# Mutating an antibody Fv against a bacterial CoA-binding domain-containing protein

A lone tyrosine is the only aromatic residue at this site on a bacterial CoA-binding domain-containing protein. The rest includes a glycine-rich loop and a helix bearing leucine, valine and arginine.

Target sequence: MDLKEIMQYDNFVVAGDTLNEEKYAYKIKHELIDNGYKVYSVGKELKSLNDIEEEVDILDLCINPPAGLKLLKENKKKFKGVIIQPGAGSEEITKFLDENNYNYMDGCLLVGIRLYPKNVTKMYKK

Starting Fv: VH: QVQLVQSGAEVKKPGSSVKVSCKASGGTLIFDRISWVRQAPGQGLEWMGGIFMFFDFTNYAQKFQGRVTITADESTSTAYMELSSLRSEDTAVYYCARALGSSRSGAMDVWGKGTTVTVSS VL: QSVLTQPPSVSAAPGQKVTISCSGSSSNIGSYGVSWYQQLPGTAPKLLIYDNKKRPSGIPDRFSGSKSGTSATLGITGLQTGDEADYYCGTLDDSSSDAWVFGGGTKLTVL

Structure prediction before any mutation:
Amino acid sequence: MDLKEIMQYDNFVVAGDTLNEEKYAYKIKHELIDNGYKVYSVGKELKSLNDIEEEVDILDLCINPPAGLKLLKENKKKFKGVIIQPGAGSEEITKFLDENNYNYMDGCLLVGIRLYPKNVTKMYKK
Amino acid sequence: QVQLVQSGAEVKKPGSSVKVSCKASGGTLIFDRISWVRQAPGQGLEWMGGIFMFFDFTNYAQKFQGRVTITADESTSTAYMELSSLRSEDTAVYYCARALGSSRSGAMDVWGKGTTVTVSS
Amino acid sequence: QSVLTQPPSVSAAPGQKVTISCSGSSSNIGSYGVSWYQQLPGTAPKLLIYDNKKRPSGIPDRFSGSKSGTSATLGITGLQTGDEADYYCGTLDDSSSDAWVFGGGTKLTVL
Repeated sequence: MDLKEIMQYDNFVVAGDTLNEEKYAYKIKHELIDNGYKVYSVGKELKSLNDIEEEVDILDLCINPPAGLKLLKENKKKFKGVIIQPGAGSEEITKFLDENNYNYMDGCLLVGIRLYPKNVTKMYKK
Repeated sequence: QVQLVQSGAEVKKPGSSVKVSCKASGGTLIFDRISWVRQAPGQGLEWMGGIFMFFDFTNYAQKFQGRVTITADESTSTAYMELSSLRSEDTAVYYCARALGSSRSGAMDVWGKGTTVTVSS
Repeated sequence: QSVLTQPPSVSAAPGQKVTISCSGSSSNIGSYGVSWYQQLPGTAPKLLIYDNKKRPSGIPDRFSGSKSGTSATLGITGLQTGDEADYYCGTLDDSSSDAWVFGGGTKLTVL
């Protein structure tokens, strides 16, 4: 699974502190929204992945590794893939994802947004 | 092999500012995080802040919030750190360092040689 | 005072082994991978260990790292006089700005 493939999906879940402007999760959430993606936020806003009633596509782990592992172990939603931001991964997380047949990658969503813009939206920005 | 080349030593007066540069040689840093770390004489390492060059996304240690500005120029693969309202305790060696891409914790694998900044009246 | 606590100094004879501890909390070592740095006199730091136990290319296997709970340990075996340096641990910390933190440093003397 790579960034090009991930950016073909529309429905993202950002796990992290999406309320603090100084946090990476906040920037990812707002860049996704500004570029036409649907975003659900778990951590400081919603408390569980299971609180999302709608269908979801991509889980973005942007939270400390023990908390991210807990969210994954409690999760009942079907994700098409998981992207792990810098600082959010661990051996325990990748072992869990492998054992449960998740598609995943380590990578920066902000890179994906810039390199694979949705539906020529860059022509209408500004 | 990427190398980080820093600007030369500086002597500054209290209350002034200093701007140190850190240029990549032998590669690009566009997708990497660059950190600034200082070390006062006889003291330990102190993280000041960092930047993701591609996004101009910065964060700062709380101690330096309001006095430090970290910027970058993608076209030259150069990061900058500016420290304002200098005091004598800001006398230190200032390093830039790149996060190792395969490190999940963001360990710093490539370091500049350091820039000595002396603040004296 | 440093968020990560290291002993100020350790010493051992050539050929022996030494360990250097790094004590933190659940907000740093307990959540994130630890890295270790060697600083020879008058030089920039050099990465020895990352993600608790991994060695970058060119670092001999007599350097090892481990983590248990909120503490990390650097092990050095077969001590050489060239190992005399300052050693720092470092990791991410759950501060308001996703800050990086270093330990206060440990001076290794090879007697």

Nothing here was measured, and all structures and binding effects are computational predictions. Numbering runs sequentially along each chain. Antibody residues carry VH or VL, and unlabelled residues belong to the target.

Initially, CDR-H2 covered Y24, K27 and the helix around V111, CDR-H3 met the loop around G87, and CDR-L1 lay against N64 to P66. Each mutant was made from, and compared with, the best design so far, called the template.

## VH M53->I + VH R104->S

VH M53 in CDR-H2 had no steady contact. VH R104 in CDR-H3 lay against G89 and S90, hydrogen-bonded to the backbones of G87 and S90, and formed a salt bridge with D106. The mutant came out behind in the prediction, without a reliable pose. Losing arginine's reach and charge may have mattered, though the mutations were not separated.

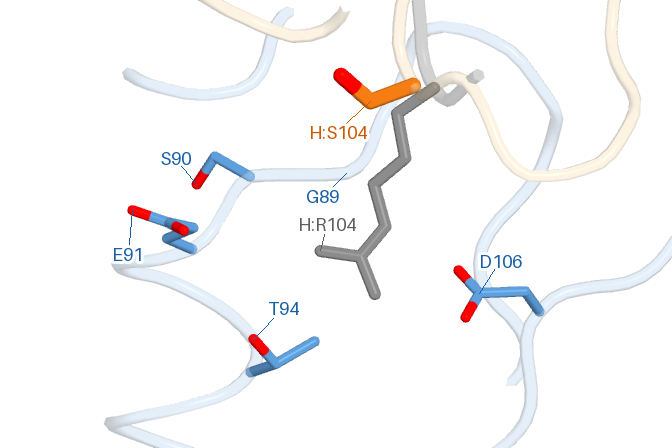
VH R104->S near G89, S90 and D106, with the old side chain gray, the new one orange and target residues blue. The close-ups each come from a single predicted structure, whose polar contacts are dashed; the text counts only contacts that most of the models share.

## VH F31->M + VL Y32->I

VH F31 in CDR-H1 touched V111, while VL Y32 in CDR-L1 rested against N64, P65 and G87. In the prediction, this pair fell far behind. The Fv could not be placed with confidence, and the loss of either aromatic ring could have been responsible.

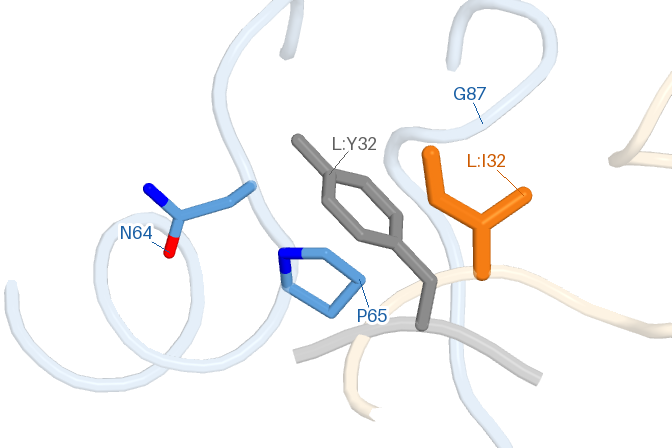
VL Y32->I beside N64, P65 and G87.

## VL S31->A + VL L92->S

VL S31 in CDR-L1 sat against P66, and VL L92 in CDR-L3 only grazed G87. The prediction put the mutant behind the template. Its pose was uncertain, leaving no contacts to explain why.

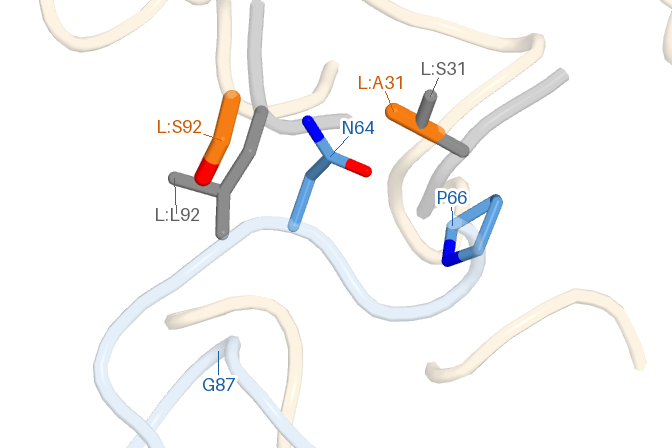
VL S31->A + VL L92->S near N64, P66 and G87.

## VL S31->G

Here the serine touching P66 was changed alone. This mutant came out far behind in the prediction and had no dependable pose. Glycine removes the side chain and frees the backbone, which may have unsettled CDR-L1 in this template.

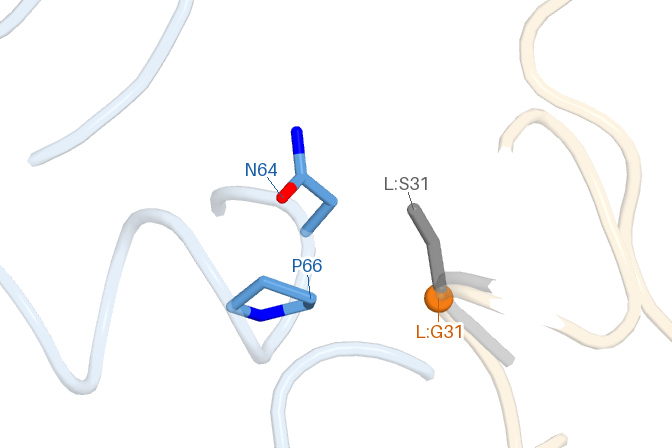
VL S31->G beside N64 and P66.

## VH F54->I + VH F55->W

In CDR-H2, VH F54 contacted V111 and R114, hydrogen-bonding to the latter through its backbone. VH F55 touched K27, L110 and V111. The pair came out ahead in the prediction and became the template.

VH I54 kept its hold on R114. VH W55 spanned K27, E31, L110, I113 and R114 and hydrogen-bonded to the L110 backbone, as an indole can and a phenyl ring cannot. Elsewhere, VH F31 reached L115, VH R33 reached Y24 and VH F52 reached L110. Broader coverage plausibly helped, but neither mutation can be credited alone.

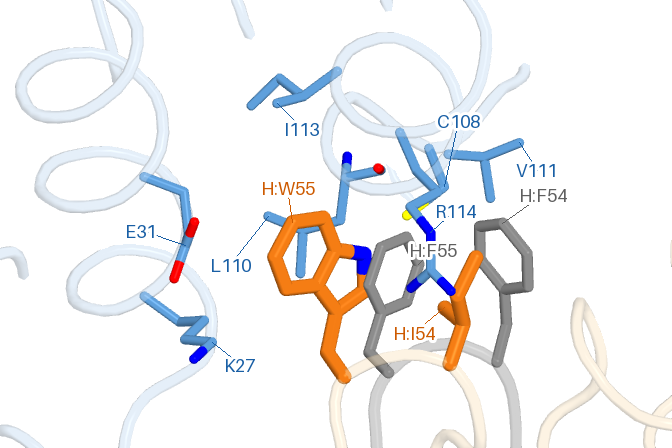
VH F54->I + VH F55->W with K27, E31, L110, V111, I113 and R114.

## VH R104->H

The arginine now contacted G87, G89, S90 and T94 and still paired with D106. Histidine came out behind in the prediction. It preserved the backbone bonds to G87 and S90 but lost T94 and the salt bridge, probably because it is shorter and mostly uncharged.

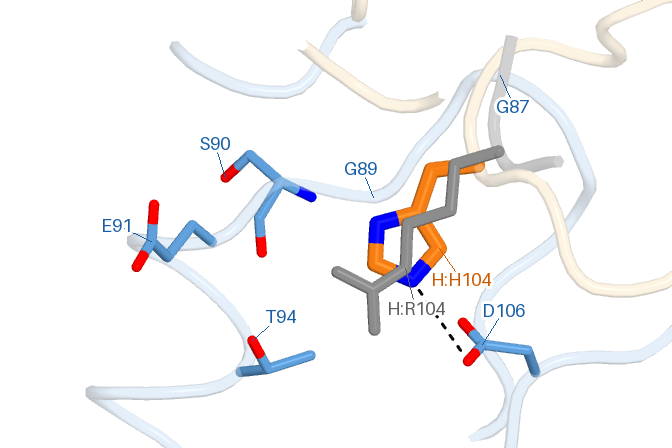
VH R104->H near G87, G89, S90, T94 and D106.

## VH G106->T

This CDR-H3 glycine had no steady contact with the target. The mutant finished about level in the prediction and was not kept. Threonine touched P86, but that addition apparently counted for little here.

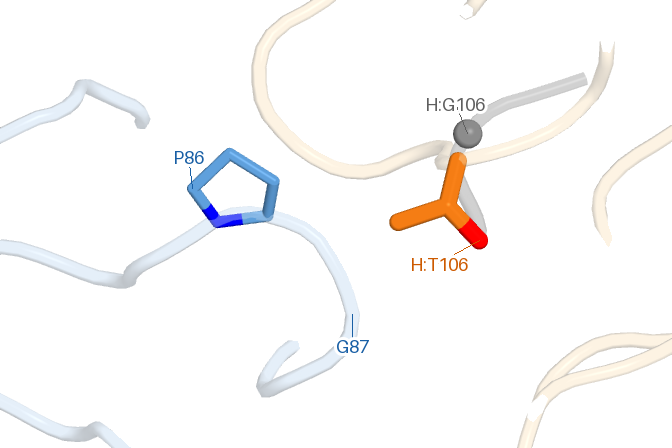
VH G106->T beside P86 and G87.

## VH R33->T

VH R33 in CDR-H1 hydrogen-bonded to Y24 and lay against both Y24 and P86. Its replacement landed far behind in the prediction. Threonine made no lasting contact, presumably being too short to reach either residue.

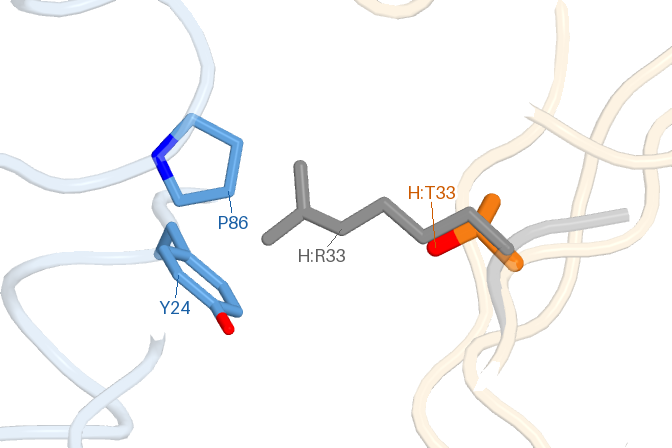
VH R33->T with Y24 and P86.

## VL Y32->F

This mutation removed the hydroxyl from the tyrosine resting on N64, P65 and G87. The prediction had mutant and template roughly even, so tyrosine stayed. Phenylalanine kept the same partners, suggesting that the ring did the work.

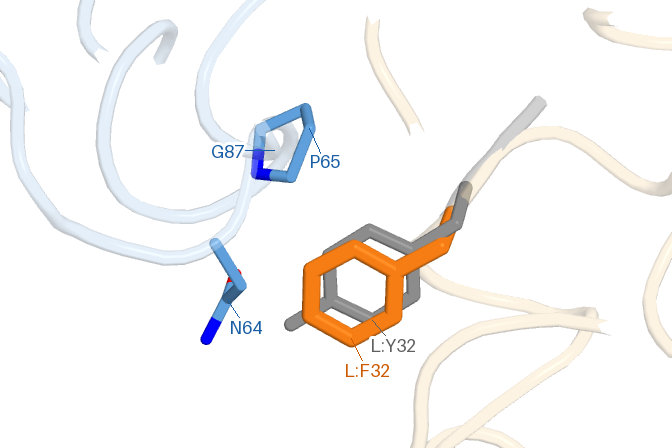
VL Y32->F beside N64, P65 and G87.

## VH F31->V + VL Y32->N

VH F31 now touched V111 and L115, and VL Y32 still covered N64, P65 and G87. Far behind was where the prediction placed this mutant. No trustworthy pose emerged, and with both rings again removed together, their contributions could not be told apart.

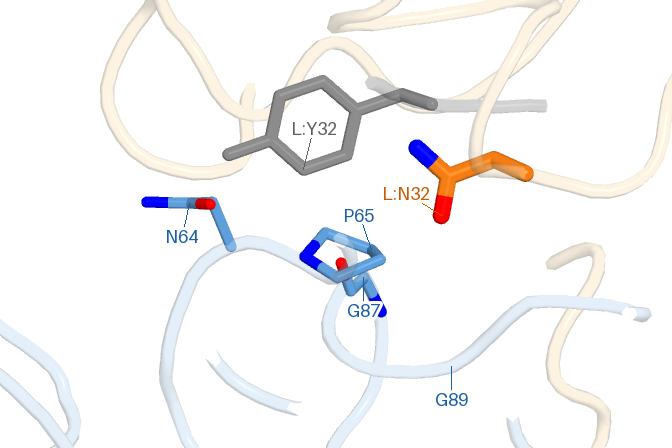
VL Y32->N near N64, P65, G87 and G89.

## VH W55->A + VL S31->G

VH W55 stretched across K27, E31, L110, I113 and R114, while VL S31 touched P66. The mutant came out far ahead in the prediction and became the template.

VH A55 retained only L110, and VL G31 merely brushed P65 and P66. VH D56 gained a backbone hydrogen bond to K27, while VH F31 left V111 and L115 and VH R33 no longer lay against Y24. These mostly lost contacts do not explain the gain, though less bulk may have let the Fv settle differently. VL S31->G alone had fallen far behind on the starting design, so its effect probably depended on the surrounding residues.

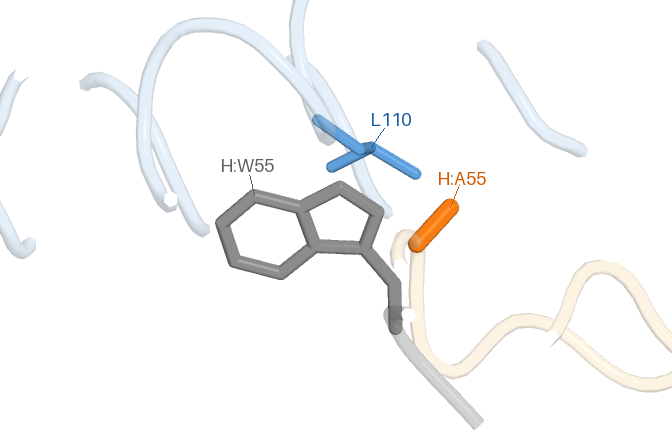
VH W55->A beside L110, with the old binder laid onto the new pose.

## VH F57->I

VH F57 in CDR-H2 lay against K23 and Y24. With isoleucine, the design dropped far behind in the prediction. The new side chain touched Y24 and K27. VH F31, VH I54 and VH A55 gained contacts, but VH F52 lost V111 and VH I54 lost R114, including the backbone bond. The flat ring may have held the whole loop in position.

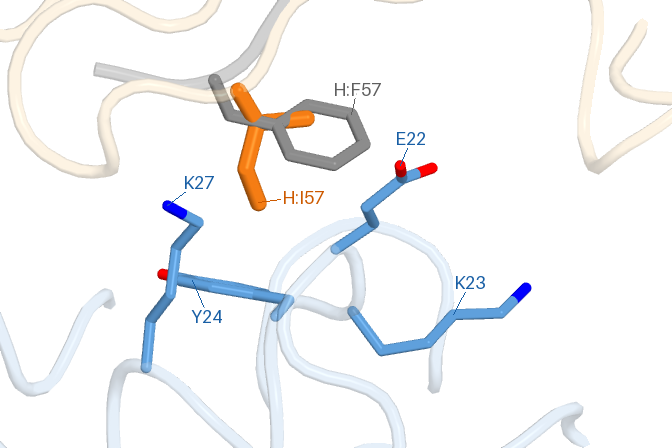
VH F57->I near E22, K23, Y24 and K27, with the old binder laid onto the new pose.

## VH A55->D + VL Y32->Q

VH A55 touched L110, and VL Y32 remained against N64, P65 and G87. This combination trailed far behind in the prediction, with no convincing pose. A charge beside leucine and the loss of the ring are both plausible causes.

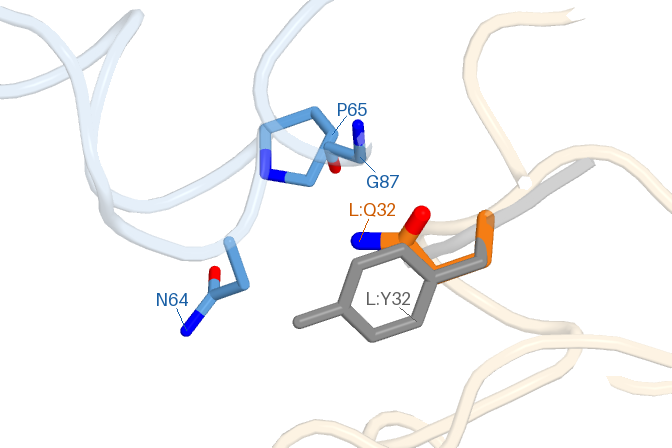
VL Y32->Q near N64, P65 and G87, with the variant laid onto the earlier design's pose.

## VH R33->T

In this template, VH R33 contacted only P86. Threonine came out far behind in the prediction, this time without a reliable pose. The arginine's value therefore seemed to extend beyond hydrogen bonding to Y24, perhaps to filling space beside P86.

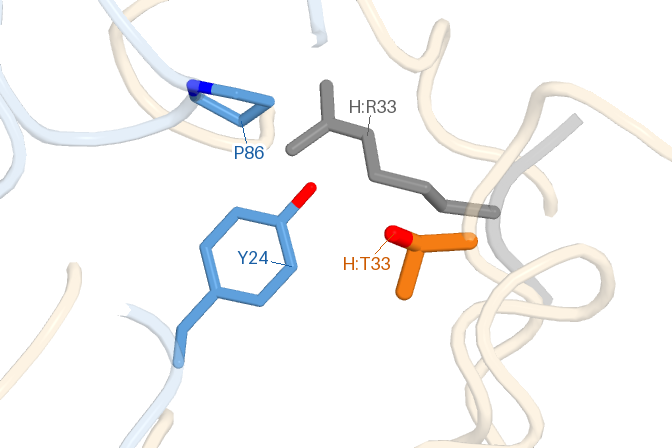
VH R33->T with Y24 and P86.

## VH R104->S

VH R104 contacted G87, G89 and S90 and formed its salt bridge with D106. The prediction left serine behind the template. Only the bond between its backbone and that of G87 survived, suggesting that a short, neutral side chain could not replace the rest.

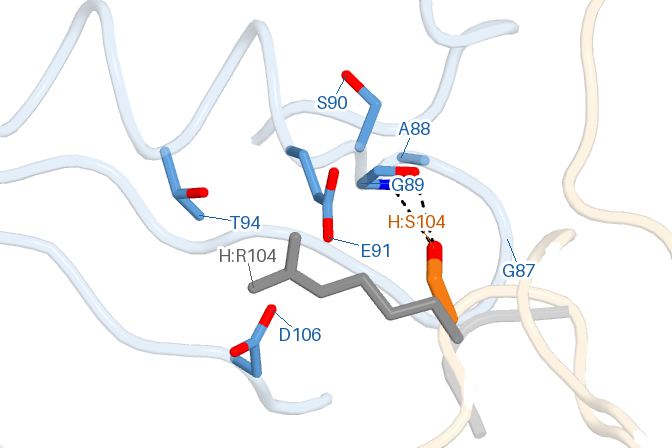
VH R104->S near G87, G89, S90 and D106.

## VL Y32->F

The tyrosine still rested on N64, P65 and G87. Phenylalanine came out about even in the prediction and was not adopted. It kept those contacts, and VL S96 gained a backbone hydrogen bond to N20. Once more, the hydroxyl looked dispensable.

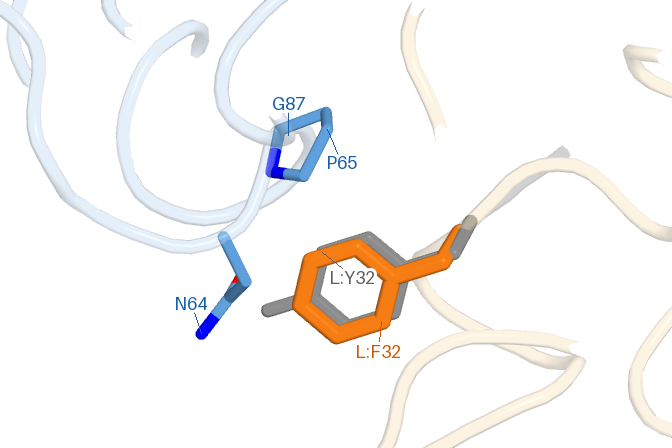
VL Y32->F beside N64, P65 and G87.

## VH G106->T

VH G106 still lacked a steady contact. The mutant came out ahead in the prediction and became the template.

Threonine touched P86 as before, but now CDR-H3 shifted. VH S102 and VH S103 formed backbone bonds with G87, and VH S103 reached I84. VH R104 gave up G87, G89 and its bond to the S90 backbone. Threonine restricts the backbone more than glycine and may have favored this arrangement, which would explain why the P86 contact alone had earlier made little difference.

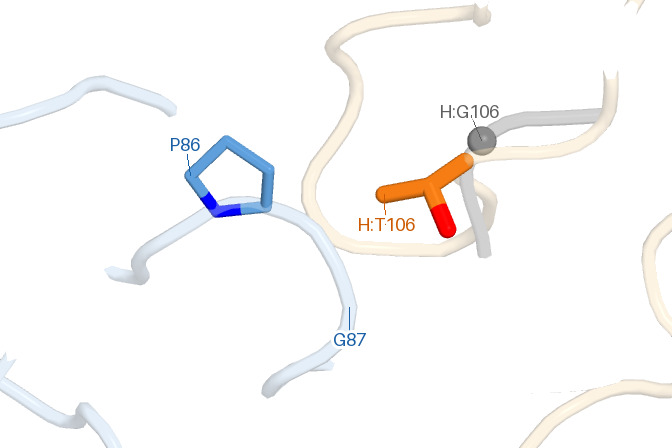
VH G106->T beside P86 and G87.

## The final design

The best design carried VH F54->I + VH F55->A + VH G106->T + VL S31->G. It came out far ahead of the start in the prediction, with a confidently modelled interface.

Final Fv: VH: QVQLVQSGAEVKKPGSSVKVSCKASGGTLIFDRISWVRQAPGQGLEWMGGIFMIADFTNYAQKFQGRVTITADESTSTAYMELSSLRSEDTAVYYCARALGSSRSTAMDVWGKGTTVTVSS VL: QSVLTQPPSVSAAPGQKVTISCSGSSSNIGGYGVSWYQQLPGTAPKLLIYDNKKRPSGIPDRFSGSKSGTSATLGITGLQTGDEADYYCGTLDDSSSDAWVFGGGTKLTVL

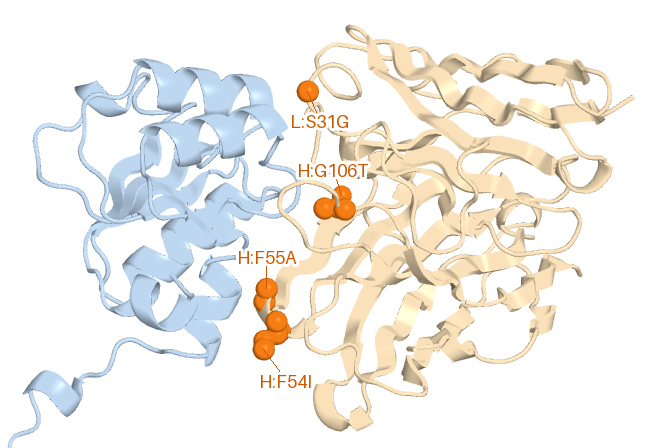
The final complex, with the target pale blue, the binder pale orange and side chains that differ from the start as orange spheres.

## What the predictions favor for this target

Around Y24, the predictions favor an aromatic ring at VH 57 over isoleucine. VH F52, never mutated, also covered Y24, C108 and V111. The helix from L110 to L115 suited hydrophobic side chains, with isoleucine at VH 54 and alanine at VH 55, although both arrived in paired mutations.

The glycine-rich loop offered backbone hydrogen bonds, supplied by VH S102 and VH S103, with the latter also bonding to D106. Beside P86, the predictions favor a long arginine at VH 33 and, in the final context, threonine at VH 106. Arginine was preferred at VH 104, though it ended against S90 and E91 without its D106 salt bridge, and no substitution was tried in that arrangement.

The surface at N64, P65 and G87 accepted tyrosine or phenylalanine at VL 32. Acidic VH E74 and VL D98 paired with R114 and K23, but their importance went untested.

The predictions argue against shortening VH R33 or VH R104 and against removing the ring at VH 57. Nonaromatic residues at VL 32 and aspartate at VH 55 also look risky, on the weaker evidence of paired mutations. Glycine at VL 31 appears safe only in a suitable template.